Binder edits against a SpoIIAA-like protein from Alkalimarinus

The site on this SpoIIAA-like protein from Alkalimarinus mixes hydrophobic helix surface with charged side chains and exposed loop backbone. A binder has to cover the oily parts without stranding polar groups that would otherwise sit in water. All structures and binding effects described here are computed, not measured.

The target sequence: MSEVLNEKYTIRPAHDILYVSLAGSWSPNDTLRFLTDYKRQVSKYFAQEWACVMQLSELEMLIEEDFQIETFKALNTWGFIKGMGAMAIIVGHENRDHLLFQFEEILKGKQPFQTSVFRSNEEADAWLRLRGFKAKLLAEEYGALQFGS

The starting 63-residue minibinder: DRDFRYFLNDDRAPRIVEWLAPFFPDLLREASEGSDDKEEIVISAYNKLEDYFDYLVDKVLGR

Here is the predicted structure of the unmutated complex.
């Protein structure tokens, strides 16, 4: 089941992976609404180890930088306690350097879960499969070209 | 939930405590006050994080 999308995010559980897309510029209000929905999805759908995919390509910036960095760090710690074993971050070519810096700060230092950054959903899914997560092949979405890779 | 407690029964609770120490030392200290049992420490830390998020929501969203 997926949340009804507002214009700022989607959260979609699939097997043992939580697929998250972020979009636009986020105030503290946006982040706390997201945090509430994120926690609800994790608690409802995951009873064992799971992974998160964070699609950032449409995210513009996090407003109130210190608050946002601290809040996402706390959410990631909460996620690890709830069984998150890996986080794949997907960045787009259009993401601004400032946004990328904000997420580098969120993930700075030794993380208690495996973390890697990718340019595509396909790379992130492949990485998660290597770590034992059940990333779905999206062949239907991309057609036959993905079968030859 | 009860599945969360069972999930902690392997070696995860000690690993969680180890990772909390450098990043959230105050949280770990408070969570350790009532028990030396690593599973109970993690559950206490989880509940304190939940309280912190509830506090943030109340302050920012006006609940």
């Amino acid at each position: 089941m997926s949340e009804v999308l507002n214009e700022k995010y989607t959260i979609r559980p699939a097997h043992d992976i939580l697929y998250v897309s972020l979009a636009g510029s986020w105030s503290p209000n946006d982040t706390l609404r997201f945090l509430t929905d994120y926690k609800r999805q994790v608690s409802k759908y995951f009873a064992q180890e799971w992974a998160c995919v964070m699609q950032l390509s449409e995210l513009e910036m996090l407003i109130e930088e210190d608050f946002q960095i601290e809040t996402f760090k706390a959410l990631n710690t909460w996620g690890f306690i709830k069984g998150m074993g890996a986080m794949a971050i997907i960045v787009g070519h259009e993401n601004r350097d400032h946004l990328l810096f904000q997420f580098e700060e969120i993930l700075k230092g030794k993380q208690p879960f495996q973390t890697s950054v990718f340019r595509s959903n396909e790379e992130a899914d492949a990485w998660l499969r290597l770590r034992g997560f059940k990333a779905k092949l999206l062949a239907e979405e991309y057609g036959a070209l993905q079968f030859g890779s | 939930d009860r599945d969360f407690r069972y999930f902690l029964n392997d070696d995860r609770a000690p690993r969680i405590v180890e990772w909390l120490a450098p990043f959230f030392p105050d949280l770990l200290r408070e969570a350790s006050e009532g028990s030396d049992d690593k599973e109970e420490i993690v559950i206490s830390a989880y509940n304190k994080l939940e309280d912190y998020f509830d506090y943030l929501v109340d302050k920012v969203l006006g609940r």

The binder's third helix lies across the target's L32, L35, K39 and W78, its first helix meets the region around F80, and its N-terminal loop reaches A47 and K82. Each mutant is compared with the parent sequence, the best design up to that point. Edits always refer to the binder.

Y52R/F53Y underperforms badly in silico. In the parent sequence, Y52 only grazes the target's A74, while F53 nestles among the target's L35, K39, A74 and W78. A hydroxyl may be hard to accommodate in that largely nonpolar pocket, but the mutant has no reliable modelled pose and the edits cannot be separated.

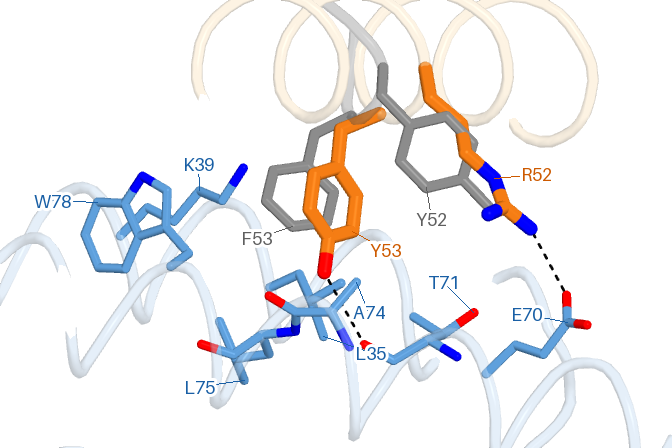
F53Y and Y52R near the target's L35, K39, A74 and W78, with old side chains gray, new ones orange and target residues blue. Only one of the repeated predictions is pictured each time, with dashes for its possible hydrogen bonds; only those that persist from model to model count as bonds in the text.

For F4M/E50L, the predicted effect is strongly negative. The binder's F4 rests against the target's I81 and K82, and its E50 forms a salt bridge with K39 and a hydrogen bond to W78. Leucine can make neither polar interaction, a plausible cost, though no dependable complex emerges to confirm it.

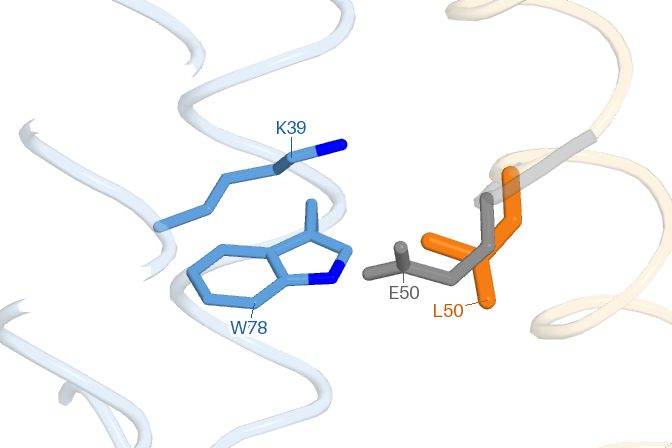
E50L beside the target's K39 and W78.

F23E/V60R is predicted to bind more tightly and becomes the parent sequence. V60 touches the target's P28, N29 and L32. Arginine keeps P28 and L32, reaches F67 and pairs with E64, so its long stem and charged tip both find partners. E23 gives up phenylalanine's contact with the target's K110. The binder's W19 trades packing against F80, K110 and Q111 for contact with T77 and a hydrogen bond to the K110 backbone.

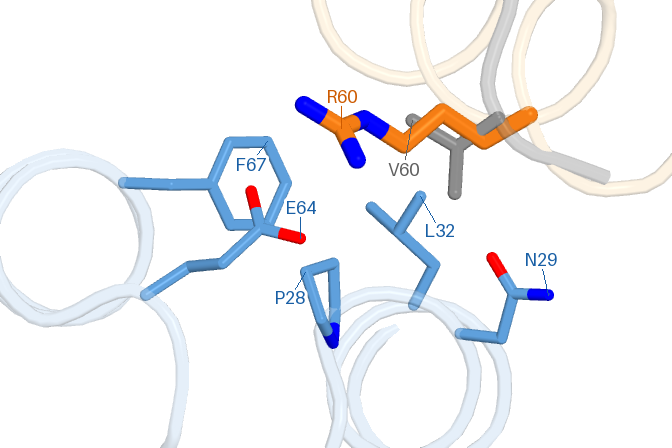
V60R with the target's P28, N29, L32, E64 and F67.

D1S/F24N outperforms the parent sequence in silico and replaces it. Position 1 has no lasting target contact either way, and N24 drops the contact F24 makes with the target's T77. Meanwhile the binder's W19 regains the target's F80, and F53 adds L75. Slightly better seating could be responsible, but the edited residues' own contacts do not explain the gain.

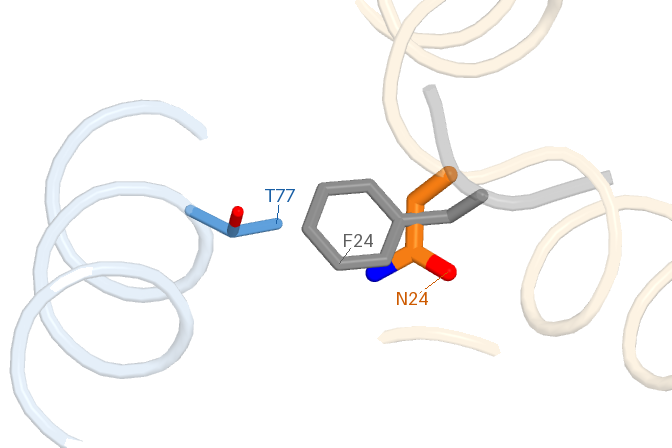
F24N near the target's T77.

D3G/R60E is predicted to be harmful. D3 only brushes the target's S43, and glycine makes no steady contact. E60 retains just L32 of arginine's partners, and the binder's L61 loses the target's L32 and R33. Replacing a salt bridge to the target's E64 with a like charge is a likely cause.

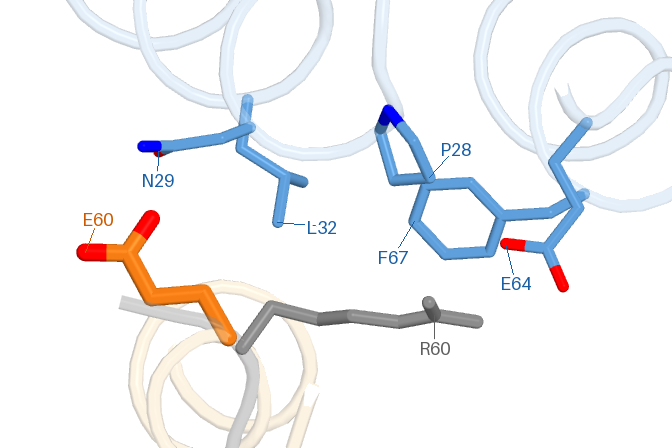
R60E with the target's P28, L32, E64 and F67.

L27Y/L61A is predicted to bind much more weakly. L27 is at the fringe of the target's T77, and tyrosine finds no stable partner. L61 covers the target's N29, L32 and R33, which alanine no longer reaches. The binder's L56 and V57 also lose contacts, suggesting that this end of the helix loosens, although the bulkier Y27 could also disturb the fold.

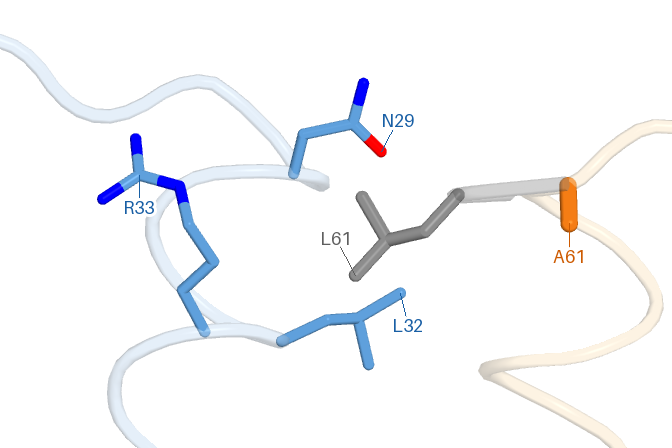
L61A beside the target's N29, L32 and R33.

The predicted effect of R12E/L49D is severely negative, with no credible pose. R12 makes only glancing contact with the target's G83, whereas L49 lies against T77 and W78. Aspartate there would put a charge against an aromatic surface, and glutamate at 12 might be repelled by nearby backbone carbonyls.

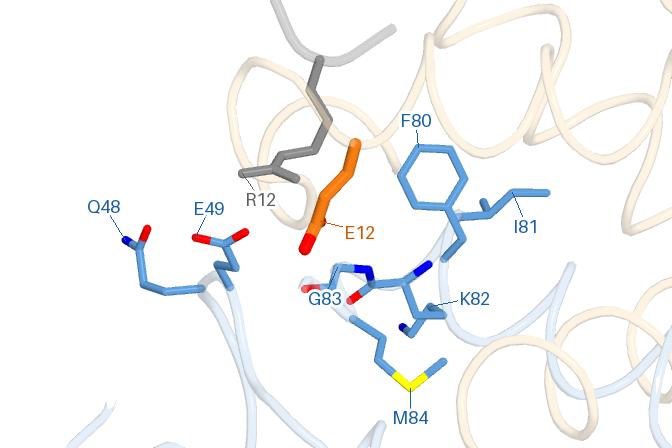
R12E, laid onto the earlier design's pose, near the target's Q48, E49 and F80 to M84.

K48R/R60V underperforms in silico. Neither residue at 48 engages the target steadily. Valine at 60 still touches the target's P28, L32 and F67 and adds N29, but cannot pair with E64. The binder's F53 also loses L75, and V57 loses L32. This near-reversal supports a role for the arginine in the earlier F23E/V60R gain.

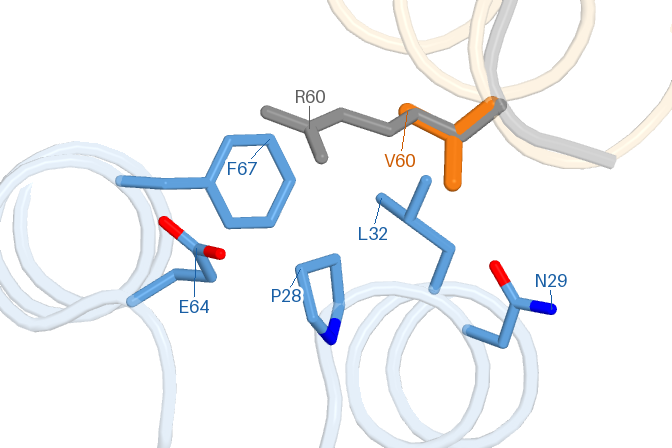
R60V with the target's P28, N29, L32, E64 and F67.

E23Y/F53Y is predicted to be very harmful. E23 skims the target's G109 and K110, while Y23 contacts K73 and hydrogen-bonds to the A74 backbone. Y53 keeps the target's L35 and hydrogen-bonds to T36, but gives up K39, A74, L75 and W78. The hydroxyl seems to draw the ring out of its pocket, and the new bonds apparently do not compensate.

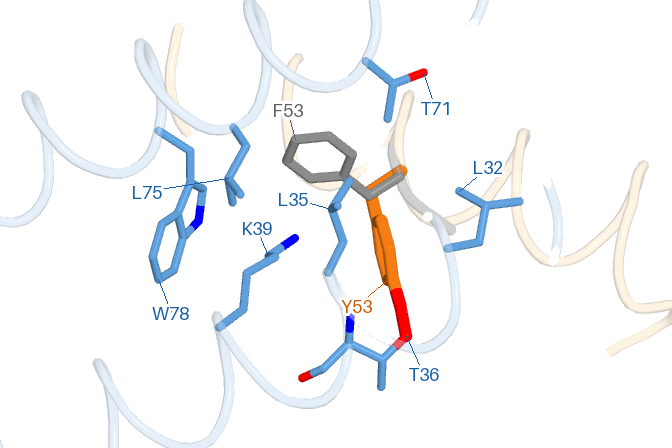
F53Y among the target's L35, T36, K39, L75 and W78.

Y52R/F53W falls far behind the parent sequence in silico. Y52 by now hydrogen-bonds to the target's E70 and leans on A74, and arginine holds neither. W53 keeps most of phenylalanine's partners but loses L35, while the binder's L49 loses T77 and L56 loses L32 and F67. The larger ring may prop the helix away, though the loss of Y52 could matter as much.

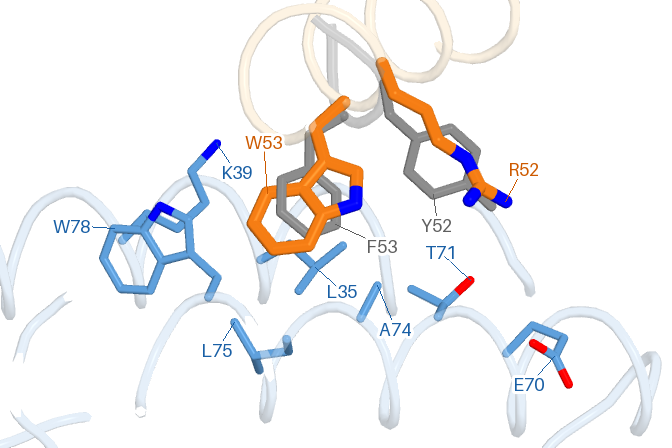
F53W and Y52R with the target's L35, K39, E70, A74, L75 and W78.

With E23P/R60Y, binding is predicted to weaken. Y60 preserves contact with the target's P28, L32 and F67 but, like valine and glutamate, lacks the salt bridge to E64. P23 only brushes the target's T77, and the binder's W19 loses T77 and its hydrogen bond to the K110 backbone. Both edits may contribute.

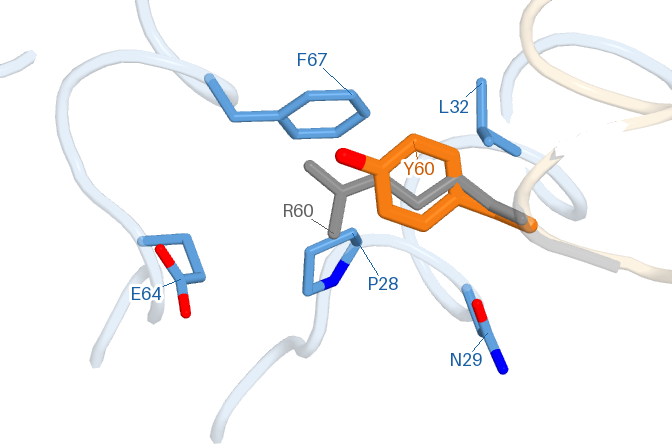
R60Y with the target's P28, L32, E64 and F67.

F7L/F53P has a large negative predicted effect and yields no trustworthy pose. F7 lies along the target's Q48, E49 and G83. Proline at 53 removes the ring from the pocket beside the target's W78 and takes away a backbone hydrogen-bond donor in mid-helix, making it the likelier culprit.

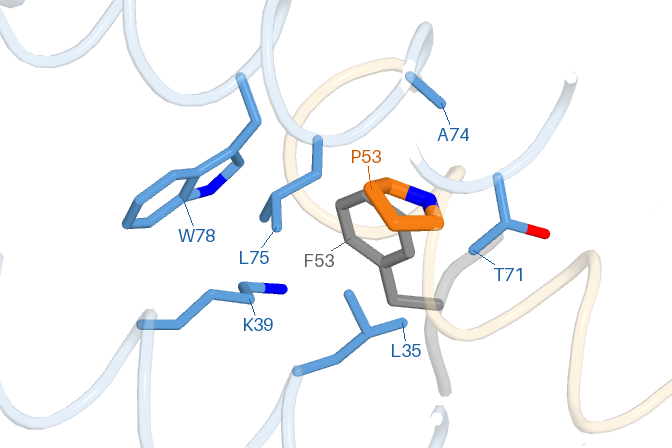
F53P facing the target's L35, K39, A74, L75 and W78.

F4K/F53I is predicted to bind far more weakly. K4 loses phenylalanine's hold on the target's I81 and K82, perhaps because lysine is repelled by K82. I53 touches the target's L35, A74 and W78 but misses K39 and L75, suggesting that a shorter, branched side chain underfills the pocket.

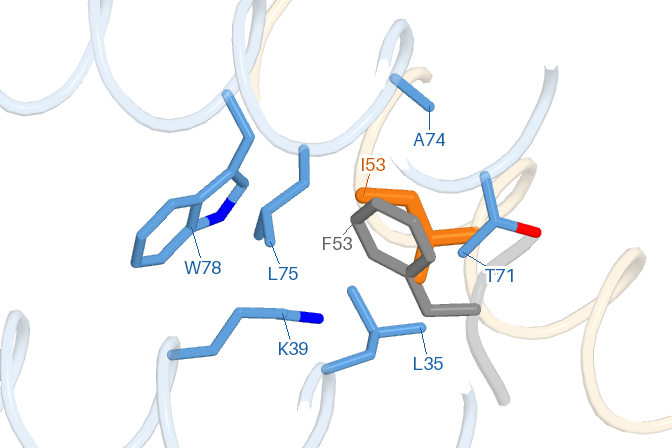
I53 and the original F53 among the target's L35, K39, A74, L75 and W78.

E50N/Y52N underperforms heavily in silico, and its placement on the target is uncertain. Asparagine is neutral and shorter than either original residue. It cannot reproduce E50's salt bridge to the target's K39, and probably falls short of E50's other partner, W78, and of Y52's partners, E70 and A74.

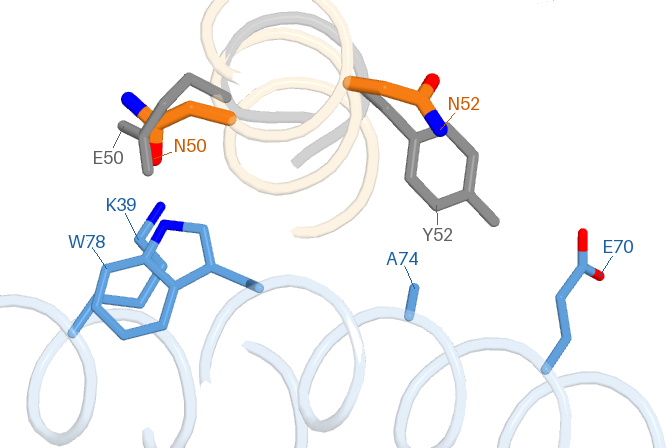
E50N and Y52N, laid onto the earlier design's pose, with the target's K39, E70, A74 and W78.

F53Y/L61Q is predicted to do great harm, leaving no convincing pose. It adds polarity both in the F53 pocket and where L61 covers the target's N29, L32 and R33. Every mutant containing F53Y fares poorly, which implicates the hydroxyl, although each carries a second edit.

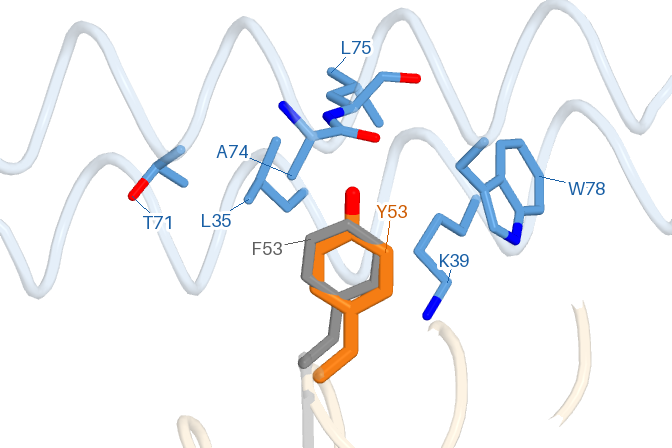
F53Y beside the target's L35, K39, A74, L75 and W78.

F7P/N9D is predicted to be helpful and is kept as the parent sequence. P7 gives up F7's contacts with the target's Q48, E49 and G83, and position 9 stays clear of the target. However, the binder's D3 gains a backbone hydrogen bond to K82, while its R5 bonds to the K44 backbone and touches A47. Proline may steer the loop into a better-fitting shape, though D9 could share the credit.

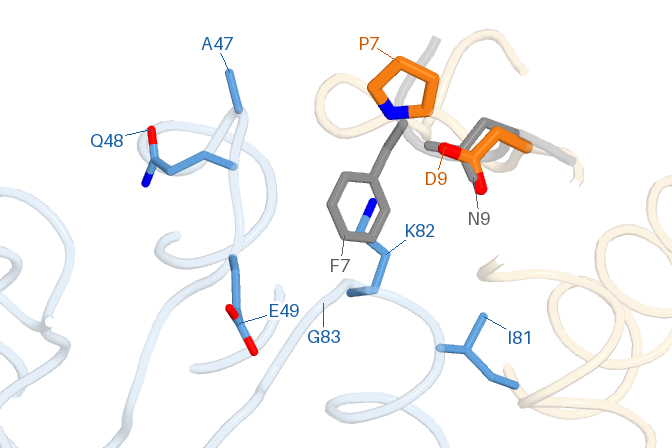
F7P and N9D near the target's A47 to E49 and I81 to G83.

F4Y/L56D lags far behind in silico and has no reliable pose. L56 covers the target's L32 and F67, where aspartate would lose its water without gaining a charged partner. That looks more disruptive than adding a hydroxyl to F4 beside the target's I81 and K82, but neither edit is tested alone.

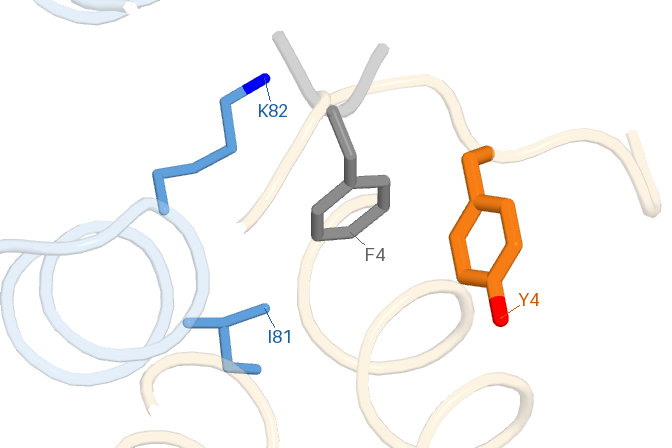
F4Y, laid onto the earlier design's pose, beside the target's I81 and K82.

For Y6S/L8P, the predicted effect is sharply negative. Y6 spans the target's A47, Q48, E49 and G83, much of it the surface once covered by F7, and serine holds none of it. L8 only grazes the target's I81, and proline makes no steady contact. The binder's D3 and R5 lose their hydrogen bonds and F4 loses I81, suggesting that the loop comes unseated.

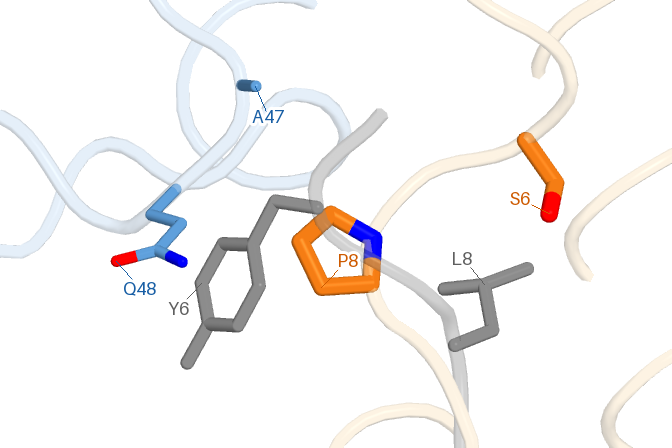
Y6S and L8P near the target's A47 and Q48, with the old binder laid onto the new pose.

The best design carries D1S/F7P/N9D/F23E/F24N/V60R and far outperforms the start in silico, with a confidently modelled interface.

Its sequence: SRDFRYPLDDDRAPRIVEWLAPENPDLLREASEGSDDKEEIVISAYNKLEDYFDYLVDKRLGR

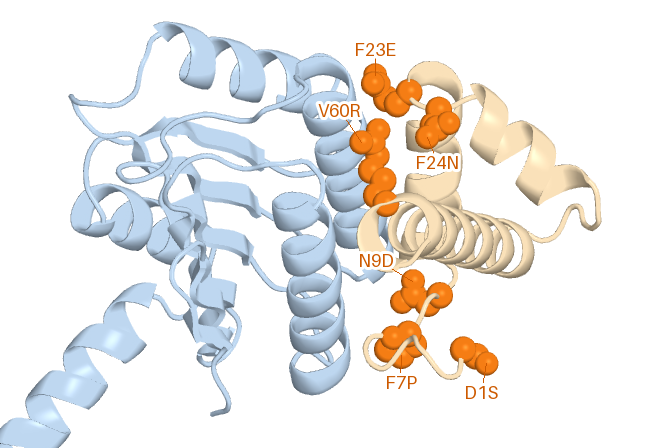
The final complex, with the target pale blue, the binder pale orange and the side chains that differ from the start as orange spheres.

Because the edits come in pairs, preferences at single positions remain inferences. The predictions favor a hydrophobic stripe on the binder's third helix: phenylalanine at 53 in the pocket lined by the target's L35, A74, L75 and W78, with leucines at 49, 56 and 61. Around it they favor long polar side chains that reach specific partners: the binder's E50 for the target's K39 and W78, Y52 for E70, and R60 for E64.

Elsewhere, the models keep the binder's Y46, I16 and W19 against the target's helix from T77 to K82, and favor aromatic F4 and Y6 in a loop shaped to hydrogen-bond with the target. Positions 7, 23 and 24 can do without phenylalanine. The predictions argue against resizing the side chain at 53 or adding a hydroxyl to it, putting charge or proline into the hydrophobic stripe, trimming Y6 or L61, and removing either salt bridge.